A nanobody against a Holliday junction resolvase

The binder covered a surface of short helical stretches and adjoining loops on a Holliday junction resolvase, an enzyme that cuts four-way DNA junctions. Small alanine and glycine residues lay there among aspartates, a few leucines and several basic side chains.

Target sequence: MPIKVSSAKSKGRRLQQAARDAILAAFPDLEEGDVRSCAMGSQGEDLQLSPAAARAFPFSVECKAKAKGFTVLYDALGQAAGQNDRTPLAVVKQDRRKPLVVIDLDDFLKLVRR

Starting nanobody sequence: QVQLVESGGGLVQPGGSLRLSCAASGFTISDYAMGWFRQDPGKEREFVAALSWTGVSTAYADSVKGRFTISRDNAKNTLYLQMNNPKPEDTAVYYCARLRVSFDYPNEKYVHYWGQGTQVTVSS

Modelled complex:
């Protein structure tokens, strides 16, 4: 019985590429080489930013894709979206840890691109 | 005043193609996530396709994936649905929609504005 190559690697690479493409679309003054995904074979950061890209988009990005495992985050965003017409935002916390913010990637990019 | 006006509906044969248009006014189409829904009489509207405000991210219902393509022309402020290889089950009224949020396109409760609809009929 053959062991399948992990689809988690494929999902992660697709997410990295999607995130790269979304950032470039949100910051049209950047060139394609300003944001590179880890699919280029390098170790370390999931997205590599040029100095110009880092000035425009000053974030260190980690991409995680799972078939299941983030359900509570999407449920919280869904509840927020049902309350009113404003941008959904979830604040989540585990005991003994600081709160985290969860927001749709496209909504986040709309906020920061100004 | 926000308006969405669909056009391009009509009769199409299976295996043919049809392109729906949605002319938007009262807002800039590239500032919002946009979508297409469809409805059979007496049923709830169902999701067909969505396009993020950047134009980079798309989503499709499984029943149309690989056959339909959502796109837009920002200069014309118009959303499109290219319907290739339509099947009789694609017969419905198609609605253009401006979405309230961009994260979960399948649900009509996330629609802020609807168009008037355009009939598509796929004959046998």
């Amino acid at each position: 019985m053959p062991i399948k190559v992990s689809s988690a690697k494929s999902k992660g690479r697709r997410l990295q590429q999607a995130a790269r493409d979304a950032i470039l679309a949100a910051f049209p003054d950047l060139e394609e080489g300003d944001v590179r995904s880890c699919a280029m074979g390098s170790q370390g950061e999931d997205l590599q930013l040029s100095p110009a890209a880092a000035r425009a988009f000053p974030f260190s990005v980690e991409c995680k894709a799972k078939a299941k495992g983030f359900t509570v985050l999407y449920d919280a965003l869904g509840q927020a979206a049902g309350q009113n017409d404003r941008t959904p935002l979830a604040v989540v916390k585990q005991d003994r840890r600081k709160p985290l913010v969860v927001i749709d990637l496209d909504d986040f990019l709309k906020l920061v691109r100004r | 005043q926000v308006q969405l006006v669909e056009s391009g509906g009509g009769l199409v044969q299976p295996g043919g193609s049809l392109r729906l248009s949605c002319a938007a006014s009262g807002f800039t189409i590239s500032d919002y996530a946009m979508g297409w829904f469809r409805q059979d009489p007496g049923k709830e509207r169902e999701f067909v396709a969505a396009l993020s405000w950047t134009g980079v991210s798309t989503a499709y219902a499984d029943s149309v994936k690989g056959r339909f393509t959502i796109s837009r022309d920002n200069a014309k402020n118009t959303l499109y649905l290219q319907m290739n290889n339509p099947k009789p089950e694609d017969t419905a009224v198609y609605y253009c929609a401006r979405l309230r949020v961009s994260f979960d396109y399948p649900n009509e409760k996330y629609v802020h504005y609807w168009g008037q609809g355009t009939q598509v009929t796929v004959s046998s």

Residues were numbered sequentially along each chain, without an antibody numbering scheme. All structures were predicted, and every outcome came from scoring those modelled interfaces, not from measurement.

In the starting model, the binder's CDR1 met target Lys110 and Arg113, while CDR2 lay against target Asp106 and the helix carrying Ala22 and Ala26. CDR3 covered target Leu77 to Ala81, the Asp85 loop, Asp104 and Asp107. Every substitution was made in the binder, and each variant was compared with the current lead, initially the starting design.

1. Trp53Val in CDR2 underperformed the starting design in silico. The tryptophan had rested against target Ala26, Asp106, Leu109, Lys110 and Arg113 and hydrogen-bonded to the Asp106 backbone. With valine, the binder could not be placed reliably. A small branched side chain probably could not span that patch, and it had no ring NH to donate.

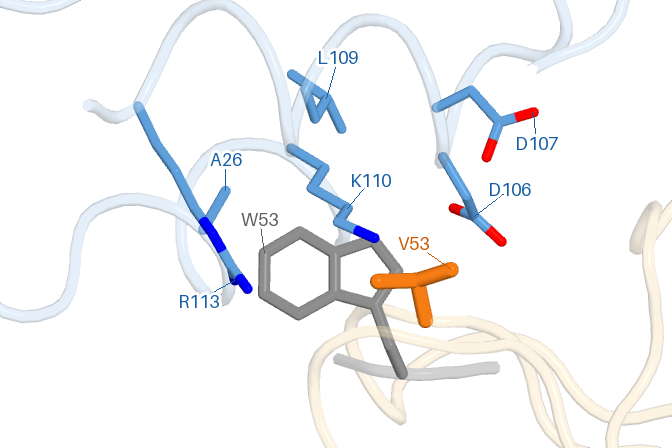
Trp53Val near target Ala26, Asp106, Leu109, Lys110 and Arg113, with the old side chain gray, the new one orange and target residues blue. Throughout, dashed lines are the polar contacts of just the one model drawn; the text counts only contacts that most of the models share.

2. Phe103Met with Tyr110His, both in CDR3, was superior by the score and became the current lead. Phe103 had touched target Leu77, Gly78, Ala81 and Asp104, whereas methionine kept only Ala81. His110 retained the tyrosine's contact with Ala81 and added a hydrogen bond to its backbone. Binder Val101 reached target Thr87 and binder Ser102 gained a backbone bond to target Asp107, although Ser102 and Arg100 lost other hydrogen bonds. The histidine's bond may have offset the thinner packing, but neither substitution was tried alone.

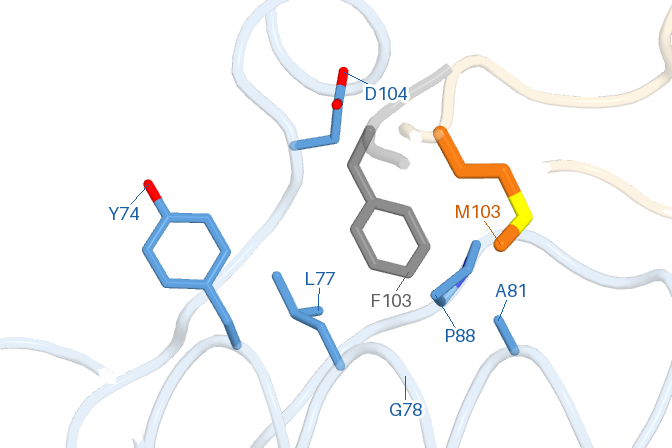
Phe103Met beside target Leu77, Gly78, Ala81 and Asp104.

3. Asp31Pro in CDR1 was expected to hurt badly. The aspartate had made a salt bridge with target Arg113 and a backbone hydrogen bond to target Lys110, and the variant gave no dependable model of the complex. Proline removed the charge and restricted the backbone, either of which could have mattered.

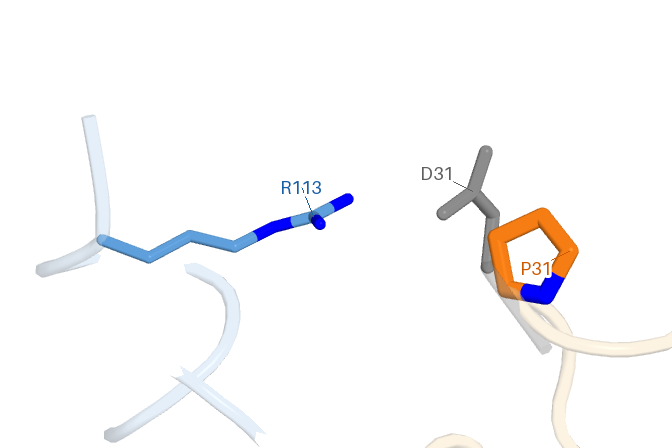
Asp31Pro near target Arg113.

4. Asp31Glu with Ser52Gly outperformed the current lead in silico, and both were carried forward. Glu31 kept the backbone bond to target Lys110 but lacked the Arg113 salt bridge in this model. In CDR2, glycine gave up the serine's hydrogen bond to target Asp106, while binder Trp53 and Thr54 gained backbone hydrogen bonds to that aspartate. Removing a side chain plausibly let the loop settle around it, though the pairing left the credit uncertain.

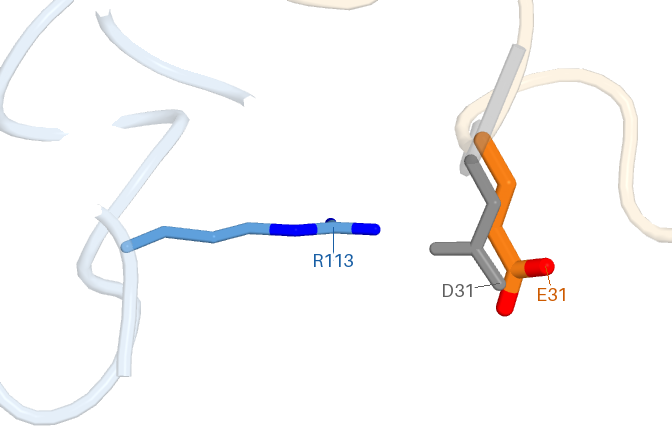
Asp31Glu near target Arg113.

5. Gly52Gln was far inferior by the score. Glutamine pressed against target Asp106, which glycine had only grazed, and the backbone bonds from binder Trp53 and Thr54 disappeared. Binder Val101 also left target Thr87. This suggested that open space at position 52 was worth more than a direct contact.

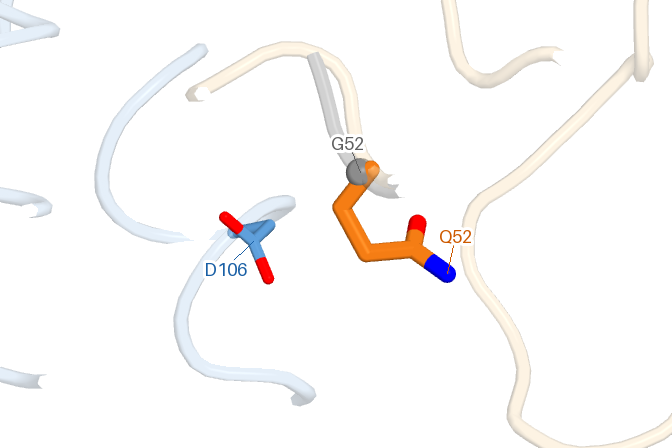
Gly52Gln beside target Asp106.

6. Val56Arg with Ser57Tyr, both in CDR2, underperformed by a wide margin in silico. Val56 had sat against target Ala18, Asp21 and Ala22, while Ser57 lay at the fringe of target Asp106. No trustworthy placement emerged. The larger side chains may have crowded a helix face suited to a compact nonpolar group.

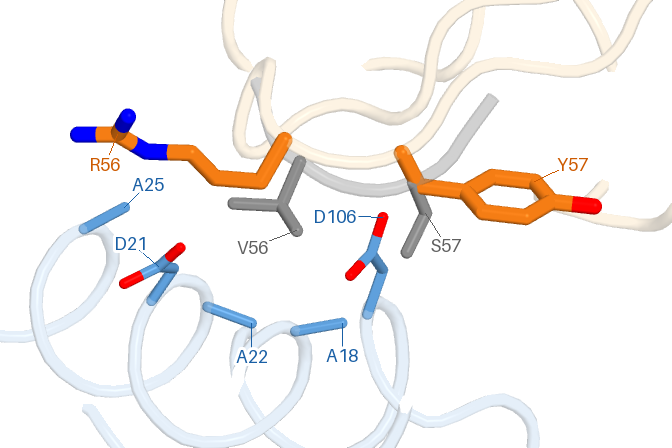
Val56Arg and Ser57Tyr near target Ala18, Asp21, Ala22 and Asp106.

7. Ser57Lys with Asp104Arg in CDR3 was expected to hurt severely. Binder Ser57 had only brushed target Asp106, and binder Asp104 had been just as distant from target Tyr74. Positive charges might have seemed suited to the nearby aspartates, yet the predicted complex became unreliable. The faint original contacts did not explain why.

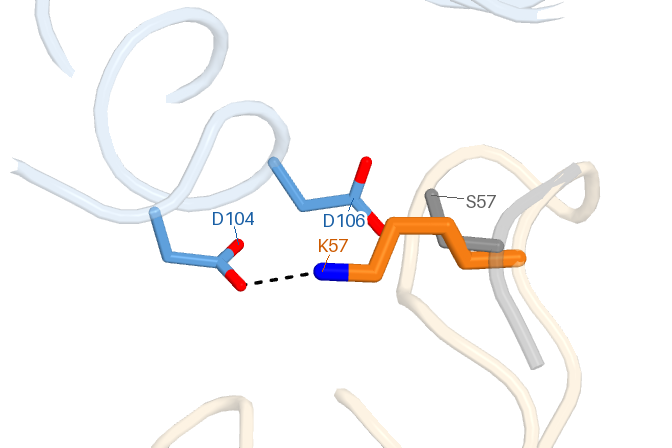
Ser57Lys near target Asp104 and Asp106.

8. By the score, Gly52Arg with Val56Arg was greatly inferior. One arginine filled the gap beside target Asp106, and the other replaced the valine against target Ala18, Asp21 and Ala22. The binder's position was left uncertain. Crowding was a likely cause, consistent with the glutamine at position 52, but the separate effects were unknown.

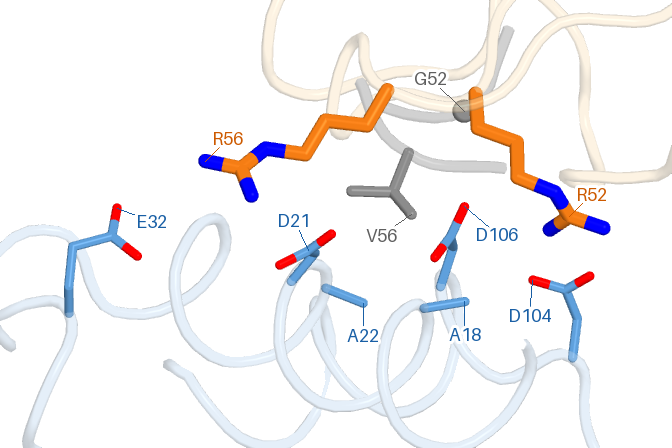
Gly52Arg and Val56Arg near target Ala18, Asp21, Ala22 and Asp106.

9. Arg100Leu in CDR3 was about level with the current lead in silico and was not retained. Leucine preserved the contact with target Asp85 but could not form the arginine's salt bridge. That ion pair apparently added little, as often happens where water competes for the charges.

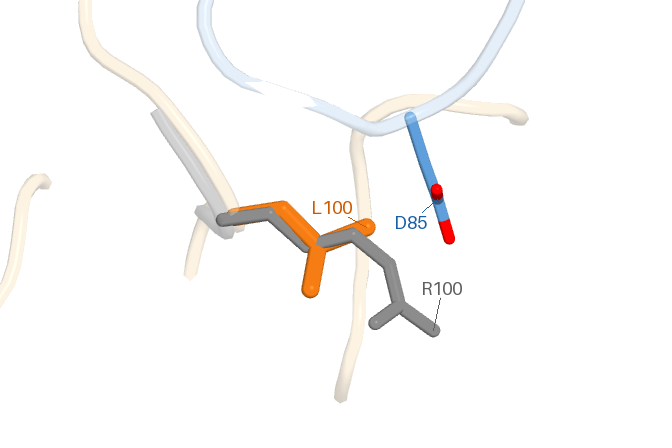
Arg100Leu beside target Asp85.

10. Gly52Ser with Arg100Lys was inferior by the score. Lysine kept both the packing and the salt bridge with target Asp85. Serine regained its hydrogen bond to target Asp106, but binder Trp53 and Thr54 lost their backbone bonds to it, and binder Val101 lost target Thr87. Because the same losses had followed Gly52Gln, serine was the likelier cause.

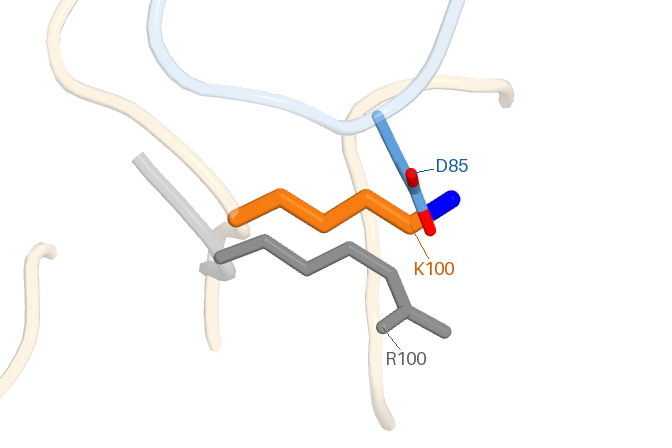
Arg100Lys beside target Asp85.

11. Trp53Asp with His110Val underperformed heavily in silico. The substitutions removed the broad ring lying between target Ala26 and Arg113 and the histidine that bonded to the backbone of target Ala81. No credible arrangement of the complex was predicted. Aspartate was probably too small and polar to replace the ring, and valine's side chain could not hydrogen-bond.

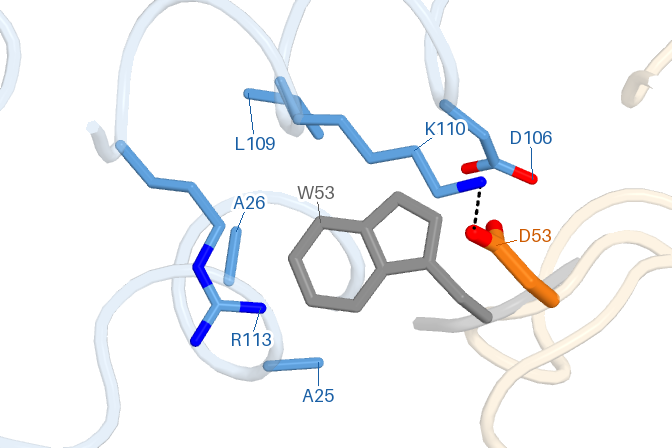
Trp53Asp near target Ala26, Asp106, Leu109, Lys110 and Arg113.

12. Trp53Tyr with Ser102Lys was expected to hurt considerably. Ser102 had hydrogen-bonded to target Asp104 and, through its backbone, to target Asp107. The variant could not be positioned with confidence. Tyrosine may have covered too little of the patch around target Leu109, or lysine may have been too long for the serine's place.

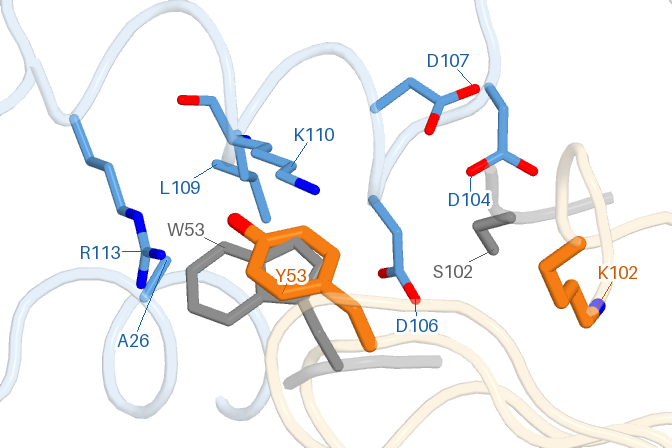
Trp53Tyr and Ser102Lys near target Asp104, Asp106, Asp107, Leu109 and Lys110.

13. Tyr32Gln in CDR1 with Val101Trp in CDR3 was expected to make little difference, and the current lead stayed. Position 32 remained marginal to target Lys110. Trp101 kept the valine's contacts with target Thr87 and Pro88, extended to Asp85 and Arg86, and bonded to the Asp85 backbone. The contacts did not explain why this wider coverage brought no net gain.

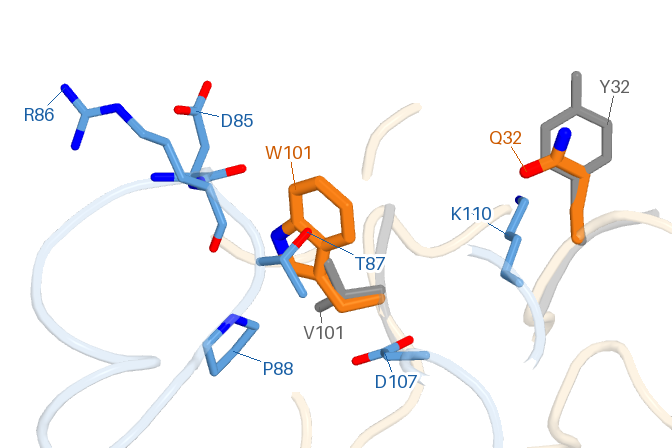
Val101Trp and Tyr32Gln near target Asp85, Arg86, Thr87, Pro88 and Lys110.

14. Thr54His with Ser102Asn proved much inferior by the score. Histidine kept a hydrogen bond to target Asp106 and reached Ala25, but the backbone bonds from binder positions 53 and 54 to Asp106 vanished, and binder Val56 left target Ala18 and Ala22. Asn102 still bonded to target Asp104 but no longer to Asp107. Although binder Arg100 gained a bond to the backbone of target Asn84, the bulkier pair appeared to have unseated CDR2.

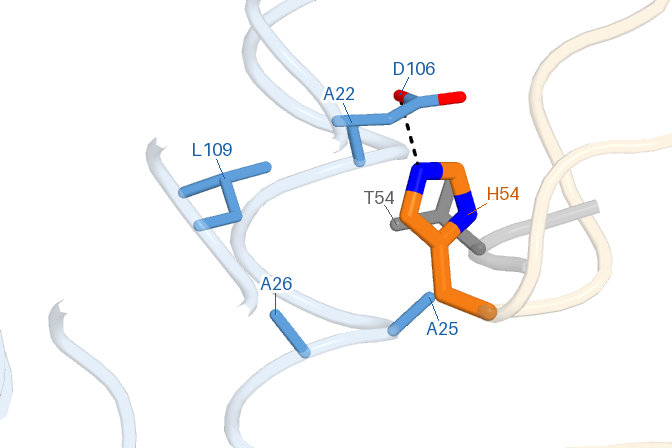
Thr54His beside target Ala22, Ala25 and Asp106.

15. Trp53Leu strongly underperformed in silico, again without a reliable model of the complex. Leucine was nonpolar, but lacked the flat ring that had covered target Ala26, Leu109 and their neighbours, and the NH able to bond to the Asp106 backbone. Together with the valine result, this implied that hydrophobicity alone was insufficient here.

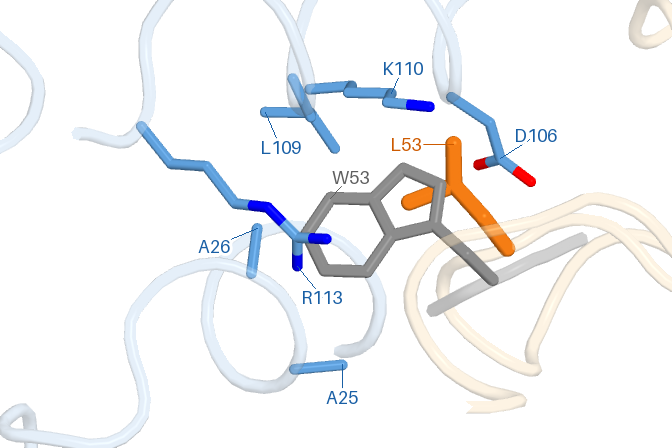
Trp53Leu near target Ala26, Asp106, Leu109, Lys110 and Arg113.

16. Met103Trp outperformed the current lead in silico and replaced it. Methionine had touched only target Ala81, whereas tryptophan also covered Leu77, Gly78 and Pro88. Glycine and alanine leave a shallow space on a helix, which the broad ring probably filled. As a lone substitution, it could be credited with the gain.

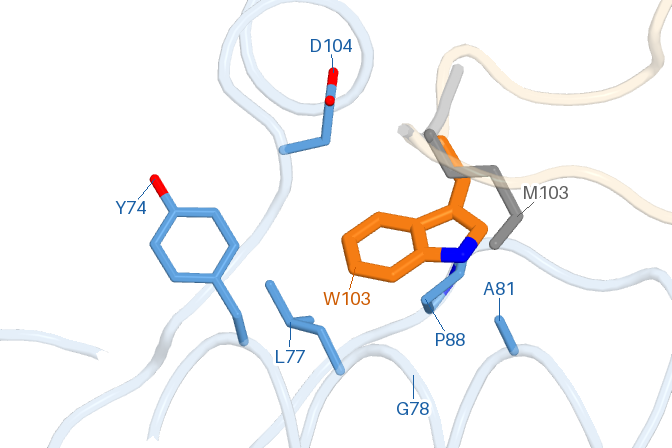
Met103Trp beside target Leu77, Gly78, Ala81 and Pro88.

17. Gly55Phe with Val56Pro was expected to hurt a great deal. Gly55 had lain at the edge of target Asp106, and Val56 against target Ala18, Asp21 and Ala22. The resulting model was too uncertain to read. Losing a flexible glycine and adding a rigid proline could have distorted the CDR2 turn.

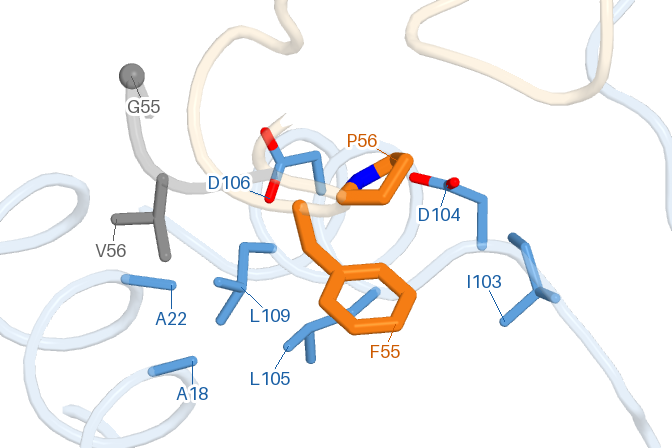
Gly55Phe and Val56Pro, laid onto the earlier design's pose, near target Ala18, Ala22 and Asp106.

18. Val101Lys was inferior by the score. Lysine kept target Pro88, gave up Thr87, and hydrogen-bonded to the backbone of target Ala81 and Asn84. Binder Ser57 gained a bond to target Asp106, but binder Trp103 lost target Pro88 and binder Ser102 lost its backbone bond to target Asp107. The new polar contacts seemingly did not repay the disturbance to CDR3.

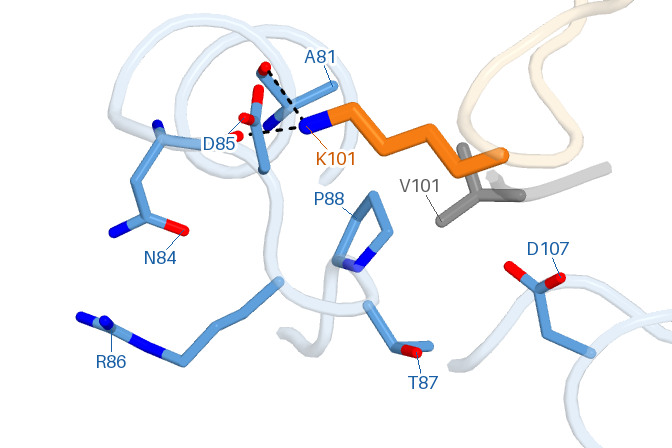
Val101Lys near target Ala81, Asn84, Thr87 and Pro88.

19. Trp103Ile underperformed in silico. Isoleucine held target Ala81 and Pro88 but no longer reached Leu77 or Gly78. Binder Ser102 gained a bond to target Asp104, while binder Val101 and Lys109 lost their packing against target Thr87 and Asn84, respectively. Like methionine, isoleucine probably covered too little of the helix.

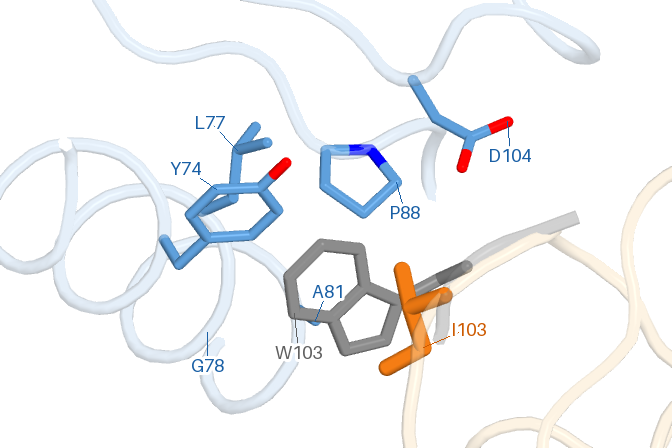
Trp103Ile beside target Leu77, Gly78, Ala81 and Pro88.

The best design overall was variant 16, which carried Asp31Glu, Ser52Gly, Phe103Trp and Tyr110His relative to the start. It was far superior to the starting design by the score, and its interface was confidently predicted.

Final nanobody sequence: QVQLVESGGGLVQPGGSLRLSCAASGFTISEYAMGWFRQDPGKEREFVAALGWTGVSTAYADSVKGRFTISRDNAKNTLYLQMNNPKPEDTAVYYCARLRVSWDYPNEKHVHYWGQGTQVTVSS

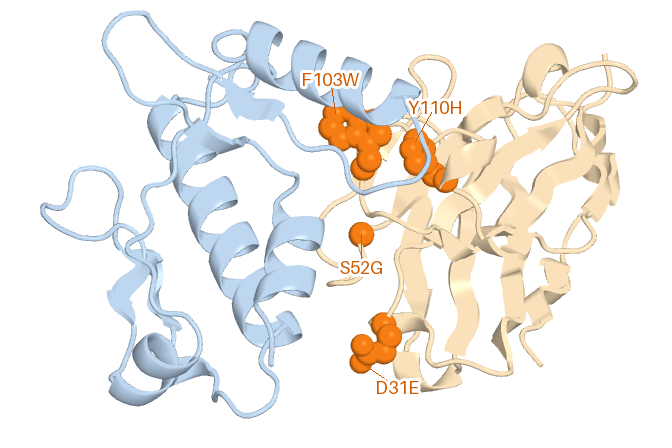
The final complex, with the target pale blue, the binder pale orange and side chains that differ from the start shown as orange spheres.

The predictions favored two tryptophans on this surface: binder Trp53 across target Ala26, Leu109, Lys110 and Arg113, and binder Trp103 over target Leu77, Gly78, Ala81 and Pro88. Between them, target Asp106 was best served by backbone hydrogen bonds from a compact CDR2, with Gly52 leaving room, Thr54 adding a bond and Val56 resting on the neighbouring helix.

The preferred design also had an acidic residue at binder position 31, whose salt bridge to target Arg113 reappeared in the final model. Its small Ser102 bonded to target Asp107, and its His110 to the backbone of target Ala81 and Asn84, though these choices were less well isolated. Binder position 100 tolerated losing its charge, and position 101 fared better with valine than with lysine.

The predictions argued against replacing Trp53, using a smaller aliphatic residue at 103, adding a side chain at 52, or introducing bulk or proline into CDR2 and proline at 31. They gave no support for adding lysine or arginine simply because the target offered aspartates.